The surface this binder covers, on the N-terminal part of a MaoC-like dehydratase domain-containing protein from a Candidatus Lokiarchaeota archaeon, consists mostly of β-strands, bordered by loops and a little helix. The binder is a 70-residue minibinder. All structures and effects on binding described here are computed, not measured.

Target sequence: MDIEEMKKNAAFLIENVKGLDIPGSASFGIRYKKLVDFAKLYGITDPKYVGSEEDGIIACHGFANFFTIKAVYKLLIGFTVVQDGKPRGIMLDPGYLLHTANVYNWEECINVKPSDRLTATGKCIDAWLNEKNMMLFYKFLVKVVNQDEEIVCKVTITAGVRKGGY

Starting binder: MIISKEEKLTYKEILKELGIDEVFVEAILKSIDIVEEKVEEGTILYIYPIFLNEKGKVKYTVDVTVLVEN

Folding the sequences together gives this model.
Amino acid sequence: MDIEEMKKNAAFLIENVKGLDIPGSASFGIRYKKLVDFAKLYGITDPKYVGSEEDGIIACHGFANFFTIKAVYKLLIGFTVVQDGKPRGIMLDPGYLLHTANVYNWEECINVKPSDRLTATGKCIDAWLNEKNMMLFYKFLVKVVNQDEEIVCKVTITAGVRKGGY
Amino acid sequence: MIISKEEKLTYKEILKELGIDEVFVEAILKSIDIVEEKVEEGTILYIYPIFLNEKGKVKYTVDVTVLVEN
């Protein structure tokens, strides 16, 4: 794939993916042991995060990295648009995907607790081509809610698609 | 993870090429205090800045992972 074809595909994707809701959702359950194991991997000793299940622990903020990776995998791999009457992914193959940055906004978020069931949905809020390295970027706003529809995480995800992957 | 071109980049240049919003780029650079040095090839950089609100509660966290390649 030459540079002119990449620029053509990038221009199409930028125009047609930006502003779209990500199709579908990603859901997963939260286990006590997973929360504690993650907190301990970060060196956390505070019983608020590593205490007994009876003490009503909560997820540390770093645990969000775990479920955002799961959410990205489920949501973005299936994200397709129609180009020239044919369906195509927003990337040609997951091997081109770089997860470059997550910005978490914790304001007004409810803590994640053991036995919660989380559901992630999202929207593409920006897309651009960095012509210096020919990386196609997407920016997604992802909202995660618990079983009671309470917001537990708001994250802006920047994802890069490597040269040749669009 | 970053794919750097053959030309070595500064930390600021790498963060901008990742598409990170300028306000967070500036805050990250202040926290690491090595803005103008070029990043060595093979560097793995994990950045996890935490931003507090006026009450000292966590407002934002930012998670960036960088691998500088040839």

Each variant introduces mutations into the current lead, the best binder so far. The starting design has no reliably predicted position on the target.

## Variant 1: G19I + V58F + Y60I

Against the starting design, G19I + V58F + Y60I loses on predicted affinity. Two loop residues grow and a strand tyrosine becomes aliphatic, but neither design docks convincingly, so contacts cannot explain the loss.

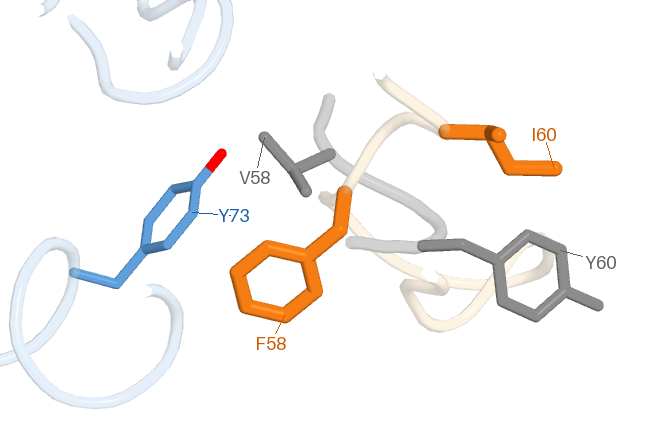
Y60I and V58F near target Tyr73, with the old binder laid onto the new pose, old side chains gray, new ones orange and target residues blue. In every panel, a dashed line is a polar contact in that particular model; the discussion ignores those that don't recur across predictions.

## Variant 2: E17K + F24Y + Y48G

For E17K + F24Y + Y48G, predicted binding is down. The mutations reverse a charge in the binder's first helix, add a hydroxyl in its second and remove a ring from its third strand. Placement remains uncertain, and the starting design stays.

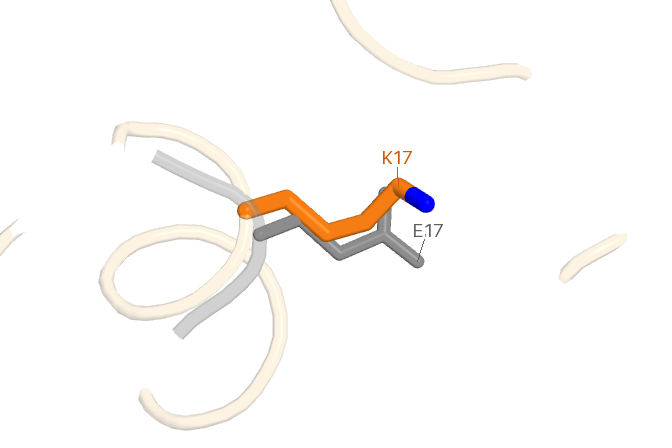
E17K, with the old binder laid onto the new pose and no target residue nearby.

## Variant 3: I28T

I28T is predicted to be far better, and becomes the current lead. The binder now docks, its fourth strand pairing with the target backbone at Thr100 and Trp106. Binder Thr28, in the second strand, has no lasting target contact, so this smaller, more polar residue may act through the binder's fold.

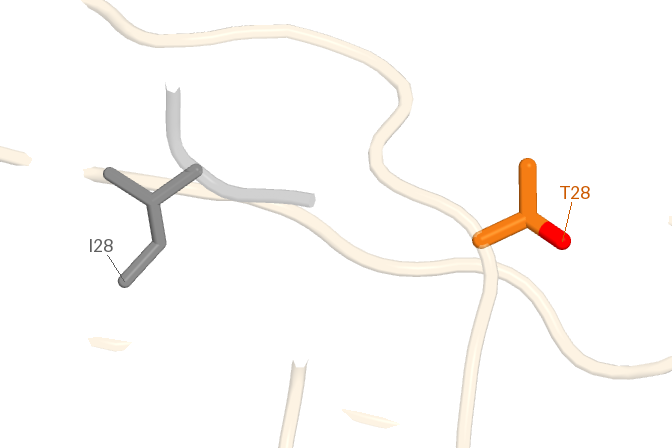
I28T, with the old binder laid onto the new pose and no target residue nearby.

## Variant 4: E7F + K59E + T65S

The modelled interaction suffers greatly with E7F + K59E + T65S, and reliable docking is lost. In the lead, binder Glu7 and Lys59 form salt bridges with target Lys132 and Glu107 respectively, while binder Thr65 pairs with the backbone of target Thr100. Removing one charge and reversing another is a plausible cause, though no mutation is isolated.

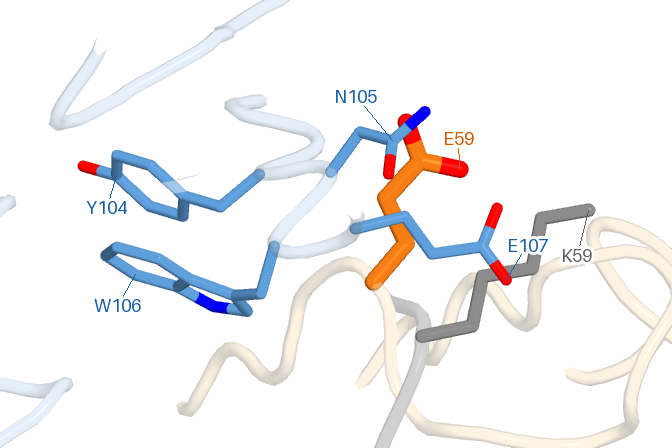
K59E laid onto the earlier pose, beside target Tyr104, Asn105, Trp106 and Glu107.

## Variant 5: M1K + I2L + E7D

The M1K + I2L + E7D change badly hurts predicted binding. In the lead's first strand, Met1 grazes target Thr100 and Ile2 rests against target Leu98 and Met135. The variant has no dependable placement. Altered packing may contribute, as may the shorter reach of binder Asp7 toward target Lys132.

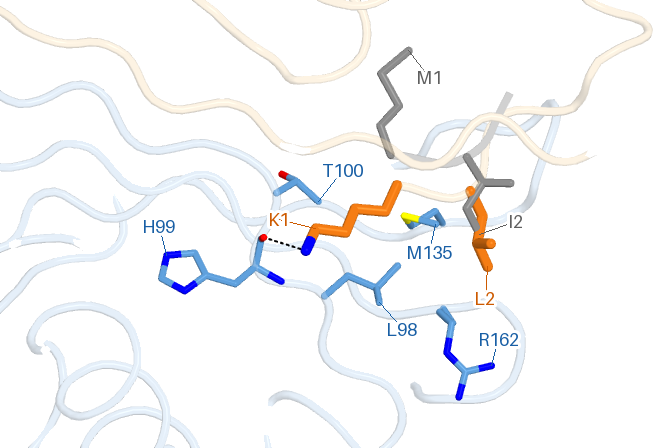
I2L and M1K beside target Leu98, His99, Thr100, Met135 and Arg162.

## Variant 6: K59I

Against the current lead, K59I loses heavily on predicted affinity. Isoleucine keeps this fourth-strand position's backbone hydrogen bond to target Trp106 and its packing against target Glu107, but cannot form the salt bridge. Binder Asn53 also loses its hydrogen bond to Glu107, and binder Tyr60 its packing against target Val103. The lysine therefore seems to help secure neighbouring contacts.

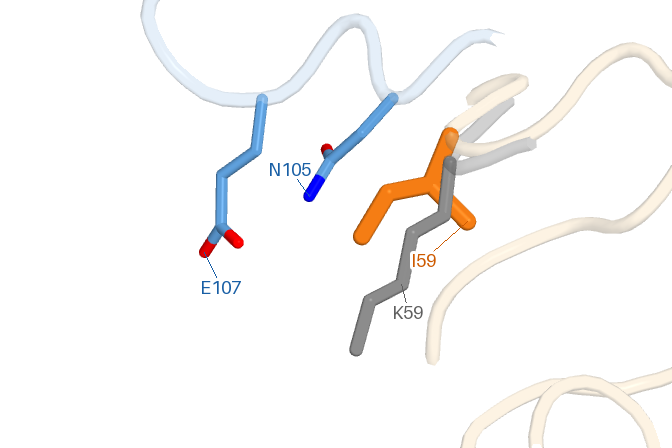
K59I beside target Asn105 and Glu107.

## Variant 7: K38P

For K38P, predicted binding is essentially flat. Neither lysine nor proline at this second-strand position steadily engages the target, and the lead is unchanged.

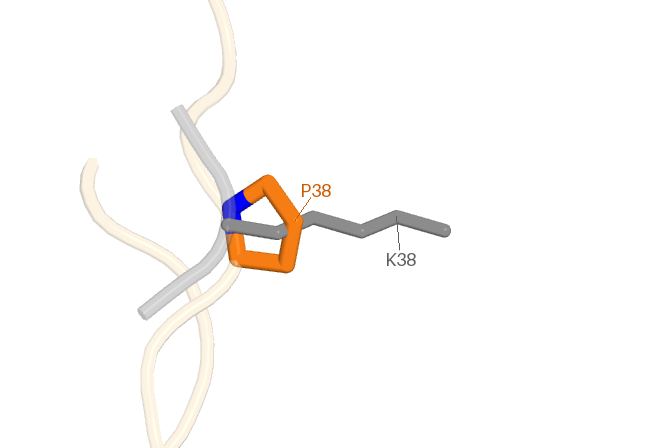
K38P, with no target residue close enough to draw.

## Variant 8: I2R + K59N + V64A

I2R + K59N + V64A is predicted to be far worse. Binder Arg2 gives up the hydrophobic patch of target Leu98 and Met135, and neutral Asn59 forfeits the salt bridge to target Glu107. Binder Ala64 nestles against target Ala101, which valine only brushes, but packing at target Thr158 and Val103 disappears. Several losses probably combine.

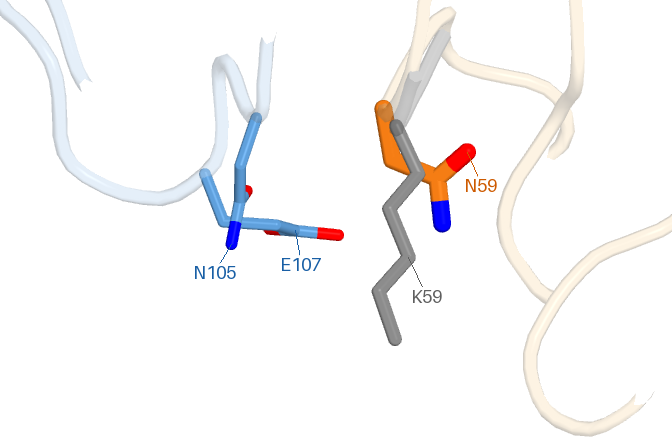
K59N beside target Asn105 and Glu107.

## Variant 9: L18V + K59R + V64A

The computed interaction suffers severely with L18V + K59R + V64A. In the lead's first helix, Leu18 lies against target Phe137 and Thr158, and its backbone hydrogen-bonds to the latter. The shorter valine merely skims target Ala101 and Thr158. Binder Arg59 preserves the salt bridge and Ala64 again meets target Ala101, yet the binder shifts and its Asn53 releases target Glu107. Keeping the charge evidently does not protect this combination.

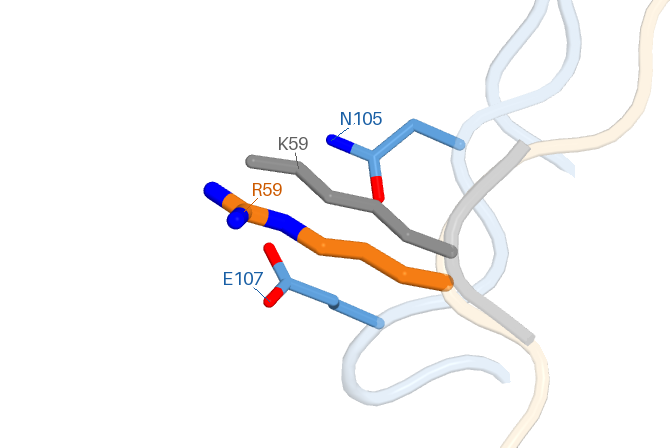
K59R beside target Asn105 and Glu107.

## Variant 10: T43I + P49F + V68I

The T43I + P49F + V68I change helps predicted binding, and all three join I28T in the current lead. None of these third- and fourth-strand positions holds a target contact, before or after. Elsewhere, binder Leu18 trades target Phe137 and Thr158 for Thr100, and binder Ile2 leaves target Leu98. These contacts do not explain the gain. Better strand formation might, since proline lacks a backbone hydrogen-bond donor, but the mutations are tested only together.

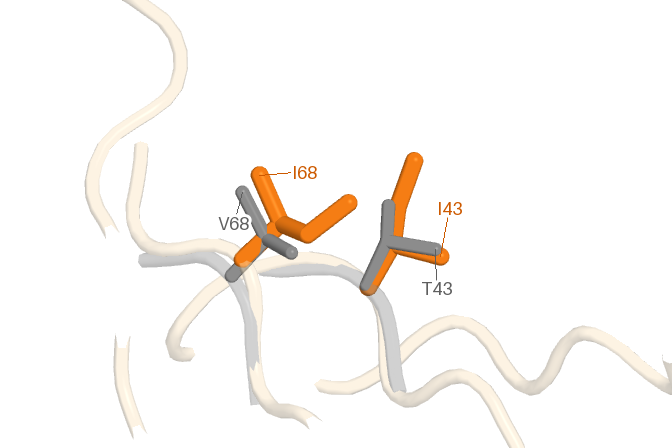
T43I and V68I, with no target residue close enough to draw.

## Variant 11: M1A + K59R + Y60M

Against the current lead, M1A + K59R + Y60M loses heavily on predicted affinity. Binder Ala1 drops a faint contact with target Thr100, as Leu18 also leaves that residue, while Arg59 retains lysine's contacts. Binder Tyr60 lies across target Val103 and Asn105, whereas methionine only grazes the stretch from Val103 to Trp106. Losing the broad ring is a reasonable suspect, although arginine is not cleared.

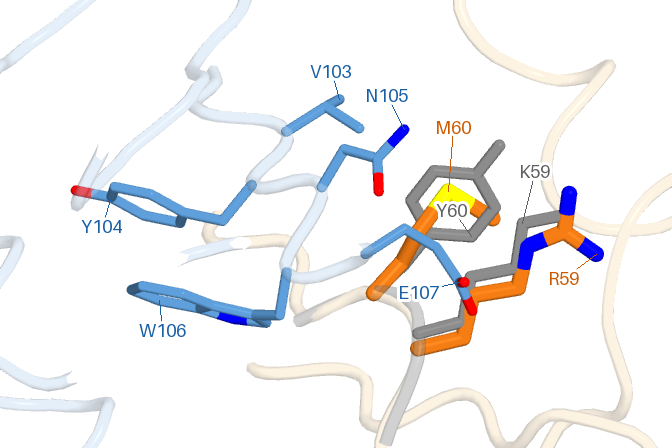
K59R and Y60M beside target Val103, Tyr104, Asn105, Trp106 and Glu107.

## Variant 12: K38P

The modelled interaction is essentially unaffected by K38P in this newer background, and the lead stands. Position 38 still makes no steady contact. Binder Ile2 regains target Leu98, binder Glu17 hydrogen-bonds to target Asn130, and binder Leu18 swaps target Thr100 for Phe137. Extra contacts need not mean a better prediction.

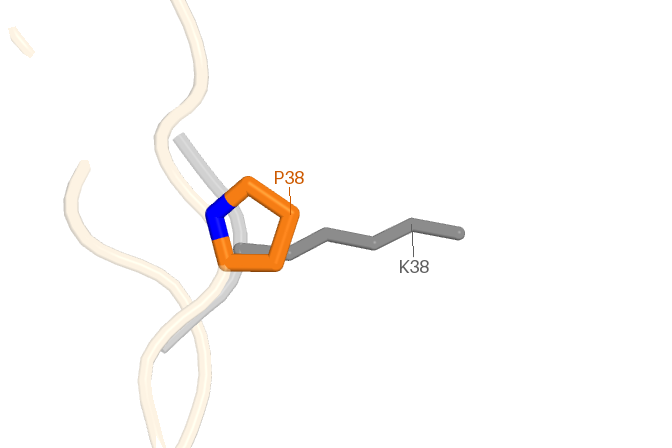
K38P, with no target residue near enough to show.

## Variant 13: V58I

The V58I change is about neutral for predicted binding and is not kept. Both side chains lean on target His61 from a binder loop, suggesting room for an extra carbon but little reward for it.

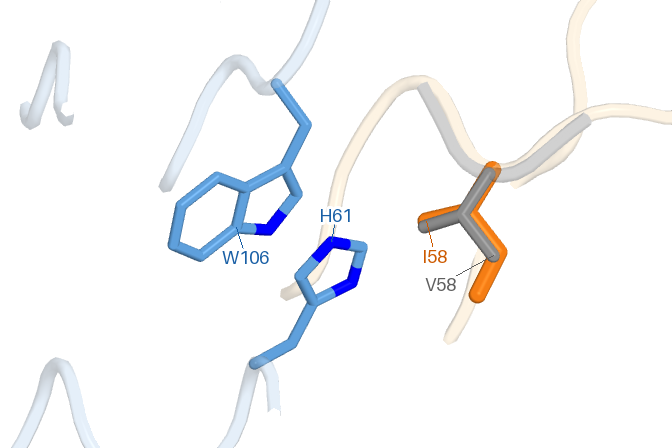
V58I beside target His61 and Trp106.

## Variant 14: L18S

Against the current lead, L18S loses on predicted affinity. Leucine's packing against target Thr100 gives way to glancing contacts with target Ala101 and Thr158. This single mutation suggests that the helix needs a sizeable hydrophobic side chain to reach the target's sheet.

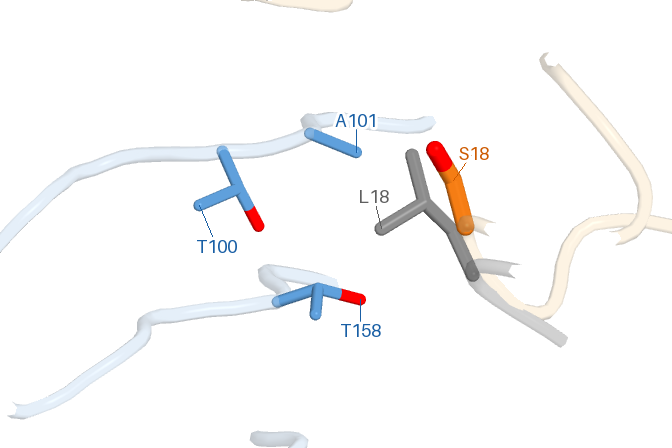
L18S beside target Thr100, Ala101 and Thr158.

## Variant 15: E6D + A27G + Y48H

For E6D + A27G + Y48H, predicted binding is up, and the variant becomes the current lead. Loop positions 6 and 27 still lack steady contacts, and third-strand His48 loses tyrosine's light touch on target His61. Elsewhere, binder Glu17 gains a hydrogen bond to target Asn130, and binder Leu18 recovers target Phe137 and its backbone bond to target Thr158. The first helix may sit better, although two of these gains also appear in variant 12 without benefit.

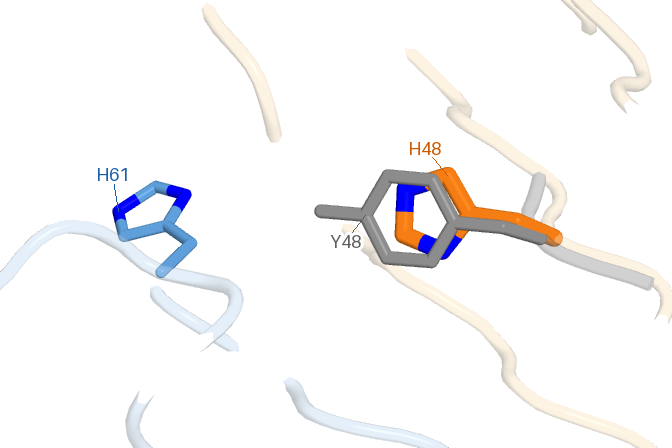
Y48H beside target His61.

## Variant 16: V64F

V64F is predicted to be far worse and is discarded. On the fourth strand, valine lightly touches target Thr100 and Ala101, while phenylalanine presses against Ala101. Meanwhile, binder Glu17 loses its hydrogen bond to target Asn130, binder Glu22 its salt bridge to target Lys139, and binder Tyr60 its packing against target Val103. The bulky ring probably disturbs the wider fit.

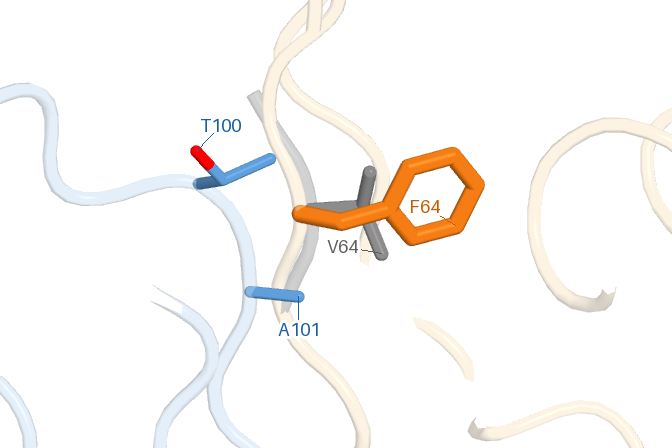
V64F beside target Thr100 and Ala101.

## The resulting design

The overall best is variant 15, which carries E6D + A27G + I28T + T43I + Y48H + P49F + V68I. It has a confidently modelled interface and is predicted to bind far better than the start.

Final binder: MIISKDEKLTYKEILKELGIDEVFVEGTLKSIDIVEEKVEEGIILYIHFIFLNEKGKVKYTVDVTVLIEN

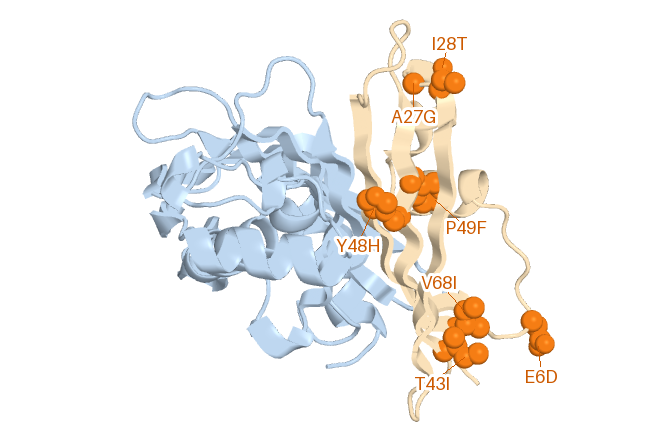
The whole final complex, with the target pale blue, the binder pale orange and side chains that differ from the start as orange spheres.

None of the retained mutations steadily touches the target, so they probably help by shaping the binder. At the interface itself, the predictions favor strand pairing: binder Lys59, Thr61, Asp63 and Thr65 bond backbone to backbone with target Trp106, Tyr104, Asn102 and Thr100 respectively. Along that strand they favor lysine at 59 beside target Glu107, although the final model shows packing there without the salt bridge, together with a compact valine at 64 and probably an aromatic ring at 60.

Around the strand, the favored design uses hydrophobic side chains: binder Ile2 on target Met135, Leu18 on target Phe137 and Thr158, Ile20 and Val62 on target Val103, and Val58, where isoleucine also serves, on target His61. Acidic groups complete it, with binder Glu7 and Glu17 facing target Lys132, and binder Glu22 facing target Lys139. The predictions argue most directly against replacing binder Lys59 with a hydrophobic residue, making position 18 small and polar, or placing a bulky ring at 64. Combined mutations also counsel caution at binder positions 2, 7 and 60.